The target is a MerR family transcriptional regulator from Streptomyces, possibly just one domain of it.

Target sequence: MDEEWLDIGEVAARSGLAPSALRFYEKRGLIEALGRNGLRRTYRPDVLERLALISCARGAGFTIAEIARFLVAEPDDSGLRDRMAVKAHELDLRIAQLDRLRASLRHAATCTHEPLVECPEFKRAVGAVAAATAL

Starting antibody Fv, with heavy (H:) and light (L:) chains each numbered sequentially: VH: EVQLVQSGAEVKKPGESLNISCKASGYDFEYSVIAWVRQLPGKGLEWMGIIHVFIDLIRYSPSFQGQVTISADKSISTAYLQWRSLKASDSAVYYCARVLMWHRLIPLWGRGTLVTVSS VL: QSVLTQPPSVSGAPGQRVTISCAGSSSNTKKSSFIYWYQQLPGTAPKLLIYGNKRRASGVPDRFSGSKSGTSASLAITGLQAEDEADYYCQSWPSRSPSRLVFGTGTKVTVL

Every structure here is a model, and every effect on binding is an estimate that no experiment has tested.

## The tip of CDR-H2

We begin with H:F54->I, H:I55->L and L:R55->I. H:F54 and H:I55 cover a target helix spanning I64 to R69, and L:R55 rests on target W5. For these substitutions, predicted binding is lower, so we keep the parent sequence.

L:I55 still reaches W5, but H:I54 loses the helix, H:L55 holds only A68, and the antibody shifts. Reshaping both neighbors probably spoils their fit.

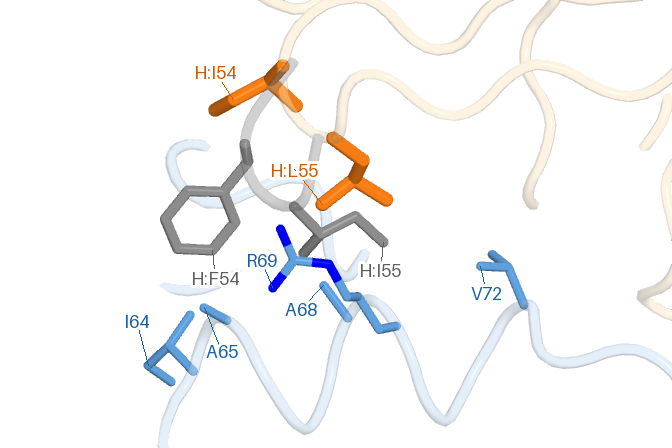
H:I55->L and H:F54->I beside target A65, A68 and R69, with old side chains gray, new ones orange and target residues blue. In every panel, a dashed line is a polar contact in that particular model; the text counts only contacts that most of the models share.

## An amide in CDR-H3

Next come H:L100->Q, L:F34->G and L:R96->L. H:L100 touches target E32, L:F34 has no stable partner, and L:R96 grazes target P75. Of the parent sequence and this variant, neither is predicted to bind better, and the parent stays.

H:Q100 adds a hydrogen bond to the target's A33 backbone, while H:W102 leaves target R44 and D46. Gains and losses may cancel.

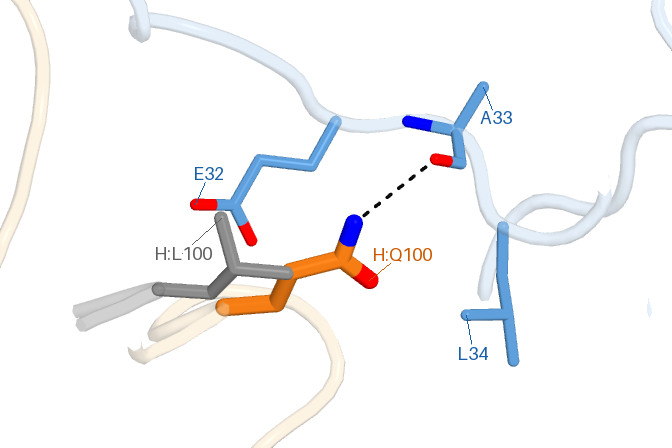
H:L100->Q with target E32, A33 and L34.

## Three hydrophobic replacements

Now take H:L100->I, L:F34->L and L:Y51->F. The additional position, framework residue L:Y51, lies against target W5 and L34. Predicted affinity, relative to the parent sequence, decreases sharply, and we drop the variant.

The model finds no reliable binding arrangement, so contacts cannot tell us which of these conservative-looking changes matters.

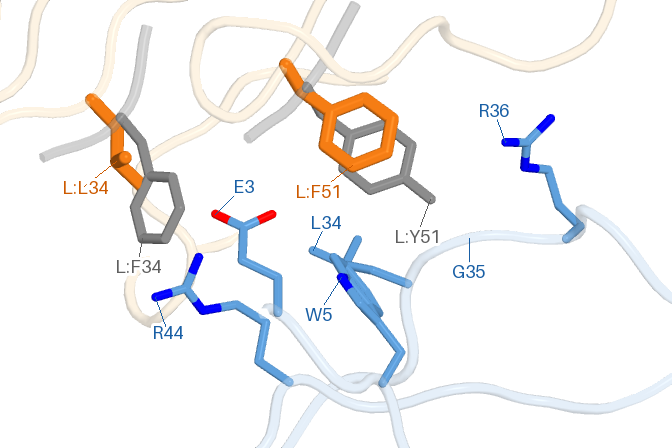
L:Y51->F and L:F34->L near target W5, L34 and R44.

## Charges in CDR-H2 and CDR-L3

Here we make H:F54->L, H:I55->D and L:S97->R. The heavy-chain pair covers the target helix, and L:S97 hydrogen-bonds to target E74. With these changes, predicted affinity falls steeply, and the parent sequence stands.

Again there is no trustworthy placement to inspect. Burying aspartate against the helix's alanines could be costly, but that is only an inference.

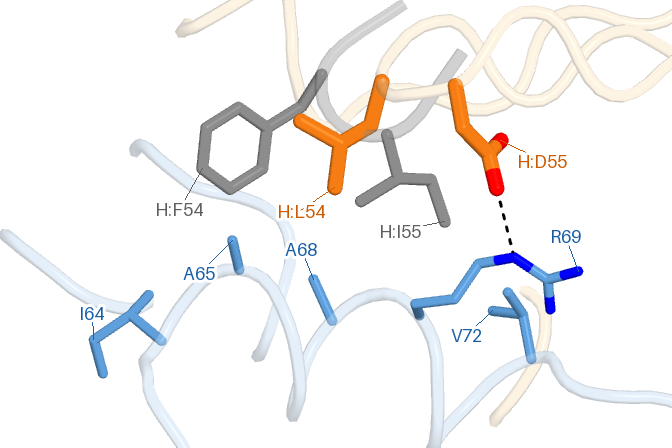
H:I55->D and H:F54->L beside target A65, A68 and R69.

## Methionine at the helix

Consider H:I55->M, L:S97->T and L:P98->Y. H:I55 touches target A65, A68 and R69, while both light-chain residues meet target E74. For this combination, modeled binding is weaker, so nothing carries forward.

H:M55 reaches V72 but gives up A65 and a backbone hydrogen bond to R69. L:T97 no longer hydrogen-bonds to E74, and L:Y98 only brushes it. Both patches seem to fit less snugly.

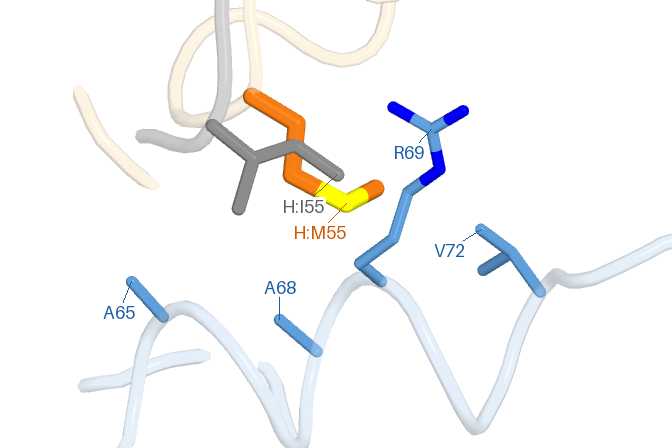
H:I55->M with target A65, A68, R69 and V72.

## The CDR-H1 edge

We turn to H:D28->Y, H:Y31->N and L:R55->M. H:D28 forms a salt bridge with target K27, H:Y31 touches K27 and R28, and L:R55 meets W5. Between parent sequence and variant, the prediction favors neither, so we retain the parent.

Both new heavy-chain residues touch K27, and H:N31 bonds to the target's E26 backbone. The salt bridge and L:R55's contact disappear, suggesting that these are replaceable.

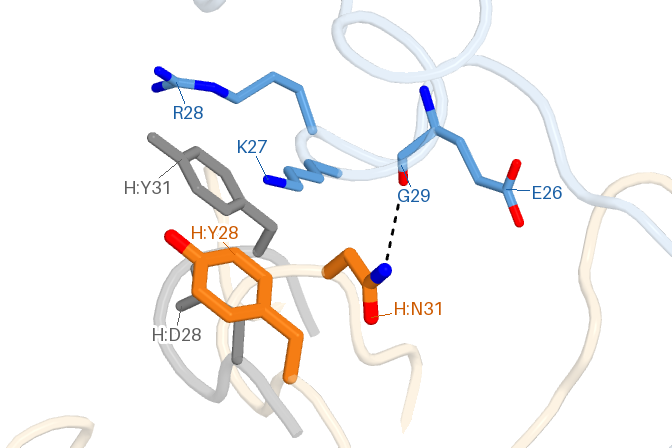
H:Y31->N and H:D28->Y with target E26, K27 and R28.

## Three tyrosines

Now we make H:L100->Y, H:H103->Y and L:F34->Y. H:L100 touches target E32, H:H103 sits among W5, E32, L34 and R44, and L:F34 has no lasting contact. Against the parent sequence, predicted affinity increases, and this variant becomes the parent.

H:Y100 extends to L34, H:Y103 adds A33 and a hydrogen bond to the R44 backbone, and L:Y34 reaches R44. Broad rings with polar tips plausibly suit this mixed surface, though we cannot divide the credit.

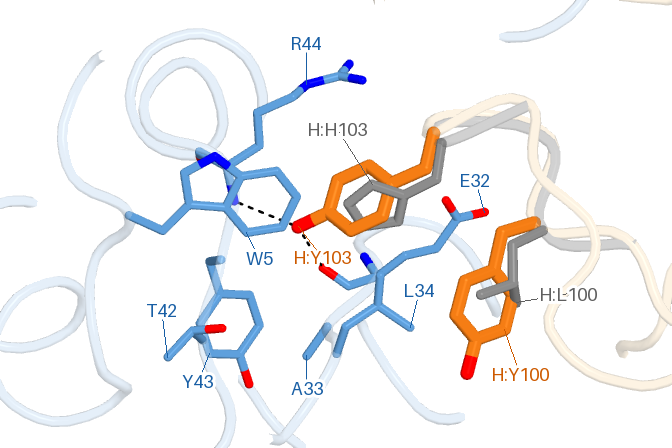
H:H103->Y and H:L100->Y among target W5, E32, L34 and R44.

## An acid in CDR-H3

The next variant carries H:F54->L, H:Y103->E and L:Y51->N. H:F54 covers target I64, A65 and A68, and both tyrosines touch W5 and L34. Here the predicted affinity slips, and we keep the parent sequence.

H:L54 retains only A65, and L:N51 hardly reaches its partners. H:E103 forms a salt bridge with target R50, but backbone hydrogen bonds from H:M101 and H:W102 to E32 vanish. An acid beside E32 may unsettle the loop.

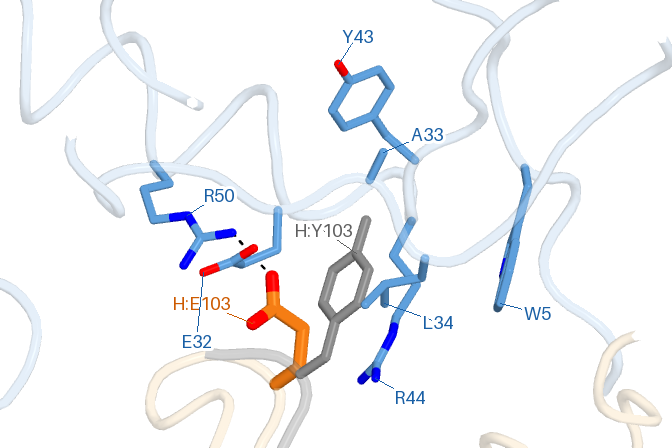
H:Y103->E with target E32, R44 and R50.

## Smaller light-chain residues

Take L:Y51->P, L:K54->G and L:R96->T. L:Y51 touches target W5 and L34, L:K54 touches D2, and L:R96 skims E74 and P75. For these substitutions, computed binding holds steady, and the parent sequence remains.

L:P51 keeps L34, the other contacts fade, and L:Y34 gains a hydrogen bond to target E3. This edge appears forgiving, and even the ring at L:51 can go.

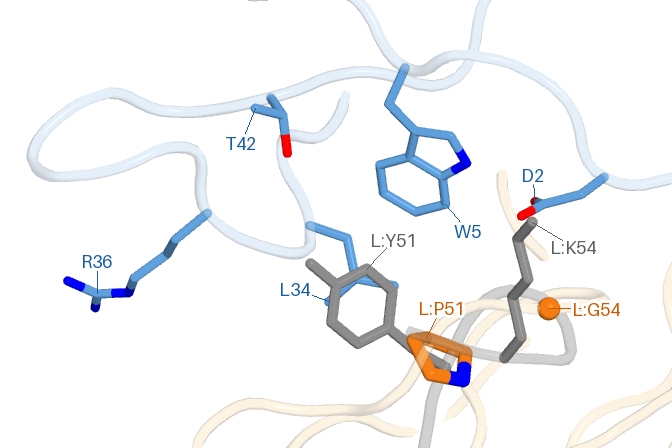
L:Y51->P and L:K54->G near target D2, W5 and L34.

## Serine in CDR-H3

Next are H:Y100->S, L:S33->V and L:R55->Y. H:Y100 spans target E32 and L34, L:S33 has no regular partner, and L:R55 touches W5 and now pairs with E4. Of the two sequences, the parent is the better predicted binder, so it stays.

L:Y55 keeps W5 without the salt bridge. H:S100 hydrogen-bonds to E32 but loses L34, and the backbone bonds from H:M101, H:W102 and H:Y103 to E32 break. The tyrosine may have braced that loop.

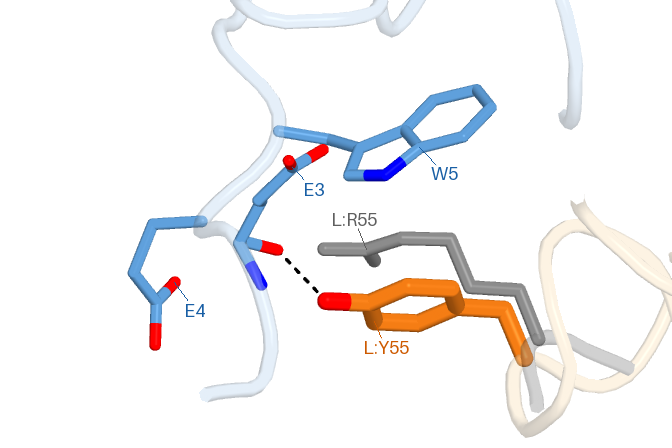
L:R55->Y with target E3, E4 and W5.

## Basic side chains

Now consider H:Y103->K, L:N53->H and L:S97->R. H:Y103 lies between target W5, E32 and R44, L:N53 grazes D2, and L:S97 bonds to E74. Relative to the parent sequence, expected affinity decreases, and we set the variant aside.

L:R97 forms salt bridges with target E74 and D76. However, H:K103 loses R44, and H:W102 leaves target D46 and V47. The new charge pairs apparently cannot offset a disturbed CDR-H3.

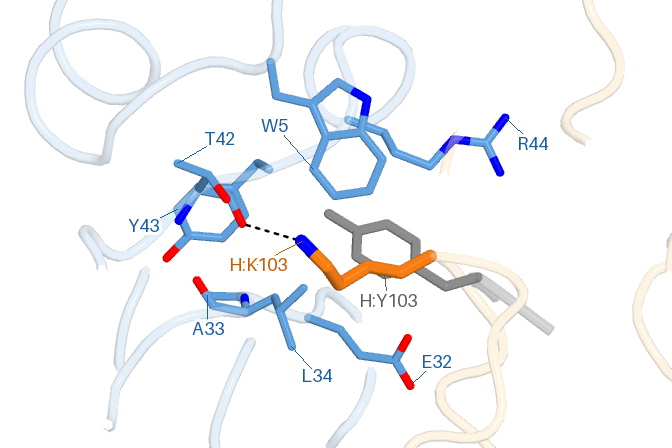
H:Y103->K among target W5, E32, T42 and R44.

## Arginine beside target E32

Here we have H:Y100->R, L:S32->P and L:R96->Y. H:Y100 contacts target E32 and L34, while the light-chain residues make little or no contact. With these in place, modeled affinity slips, leaving the parent sequence unchanged.

H:R100 pairs with E32 and bonds to the A33 backbone, yet loses L34, while H:Y103 loses W5. Hydrophobic coverage may be worth more here than a salt bridge.

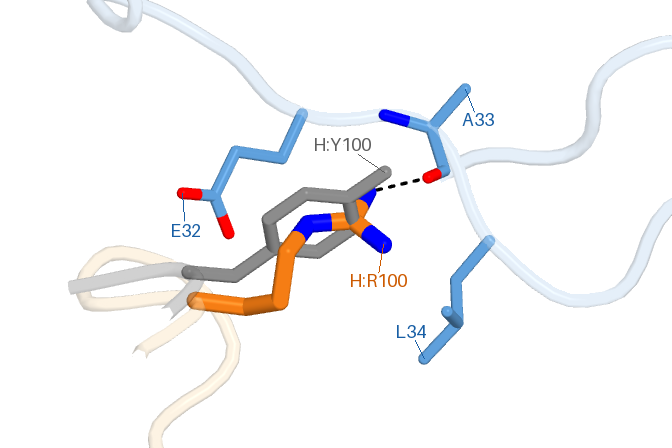
H:Y100->R with target E32, A33 and L34.

## Histidine, valine and threonine

We move to H:Y31->H, H:I55->V and L:S99->T. H:Y31 touches target K27 and R28, H:I55 touches A68 and R69, and L:S99 hydrogen-bonds to E74. For this set, predicted binding is much lower, and we keep the parent sequence.

Locally, only the K27 contact goes, although H:W102 also moves from target D46 and V47 toward L71 and V72. That movement may contribute, but the contacts do not explain so large a drop.

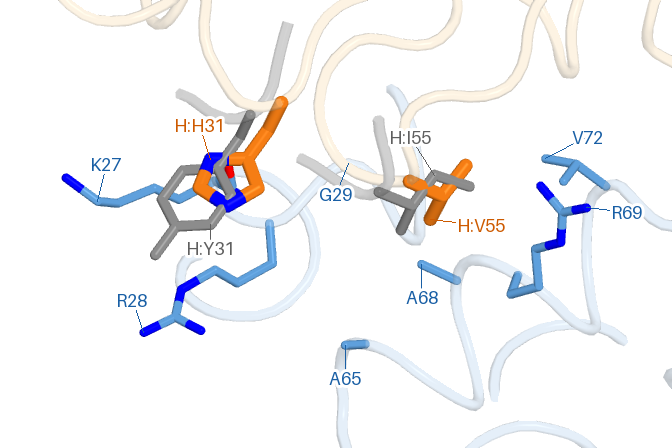
H:I55->V and H:Y31->H with target K27, R28, A68 and R69.

## Leucine and two glutamines

Now take H:F54->L, H:Y103->Q and L:W93->Q. H:F54 covers target I64, A65 and A68, H:Y103 contacts E32 and its surroundings, and L:W93 makes no consistent target contact. Of the two sequences, the variant is the better predicted binder and becomes our parent sequence.

H:L54 keeps only A65, and H:Q103 concentrates on E32, with backbone and side-chain hydrogen bonds. Unlike glutamate, a neutral amide can donate a bond to that acid. Still, bonds to target K27 and E74 are lost, so the contacts do not fully explain the gain.

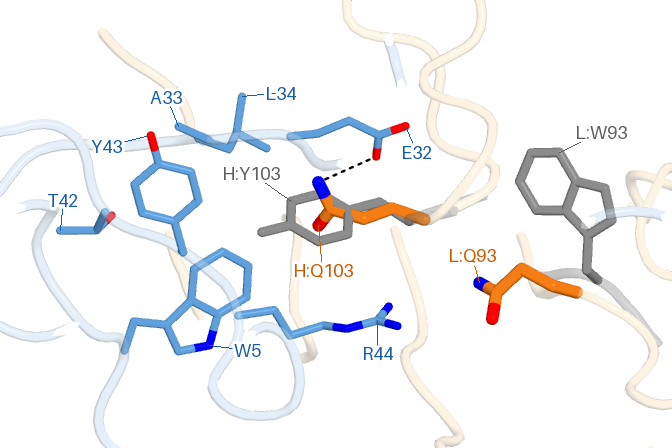
H:Y103->Q and L:W93->Q with target W5, E32, L34 and R44.

## Trimming side chains

This variant combines H:Y100->L, H:R104->G and L:K54->S. H:Y100 spans target E32 and L34, H:R104 has no stable partner, and L:K54 forms a salt bridge with target D2. Compared with the parent sequence, predicted affinity decreases, so the parent stays.

H:L100 loses L34, L:S54 loses D2, and H:W102 withdraws from target R44, D46 and V47. Glycine may loosen CDR-H3 just as its neighbors lose their grip.

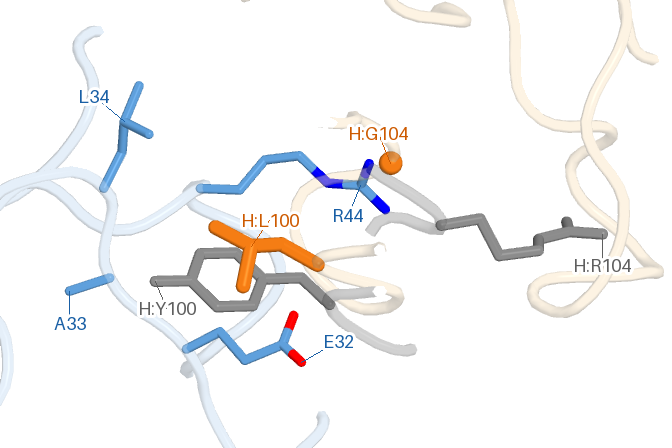
H:Y100->L and H:R104->G with target E32, L34 and R44.

## What the predictions favor

The best design overall carries H:F54->L, H:L100->Y, H:H103->Q, L:F34->Y and L:W93->Q. It is predicted to bind far better than the start, with moderate confidence in the modeled interface.

Its sequence: VH: EVQLVQSGAEVKKPGESLNISCKASGYDFEYSVIAWVRQLPGKGLEWMGIIHVLIDLIRYSPSFQGQVTISADKSISTAYLQWRSLKASDSAVYYCARVYMWQRLIPLWGRGTLVTVSS VL: QSVLTQPPSVSGAPGQRVTISCAGSSSNTKKSSYIYWYQQLPGTAPKLLIYGNKRRASGVPDRFSGSKSGTSASLAITGLQAEDEADYYCQSQPSRSPSRLVFGTGTKVTVL

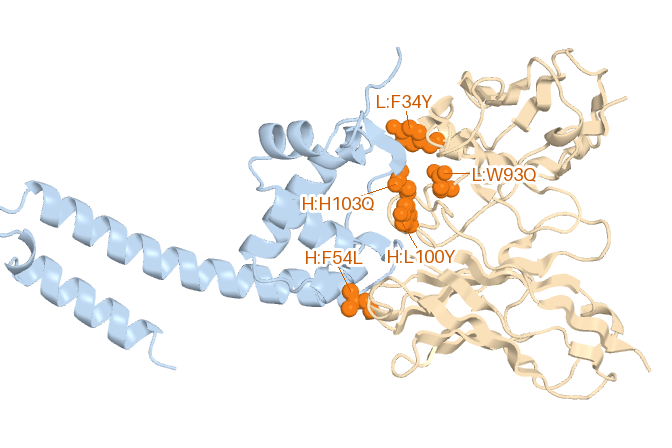
The final complex, with target pale blue, binder pale orange and side chains that differ from the start as orange spheres.

So what does this target want? The predictions favor a CDR-H3 whose backbone hydrogen-bonds to target E32, with H:W102, never substituted here, seated among I31, R44, D46, V47 and R50. They favor tyrosine at H:100 to cover L34 and a neutral hydrogen-bond donor such as glutamine at H:103. Around that core, they favor isoleucine at H:55 and a hydrophobic neighbor at H:54 against the A65 helix, plus tyrosine at L:34 beside R44.

Substitutions never come singly here, so individual preferences remain inferences. Even so, the predictions argue against replacing H:I55, putting a charge at H:100 or H:103, or pulling H:W102 away from target V47. Above all, they discourage trading the fit of CDR-H3 for an extra salt bridge.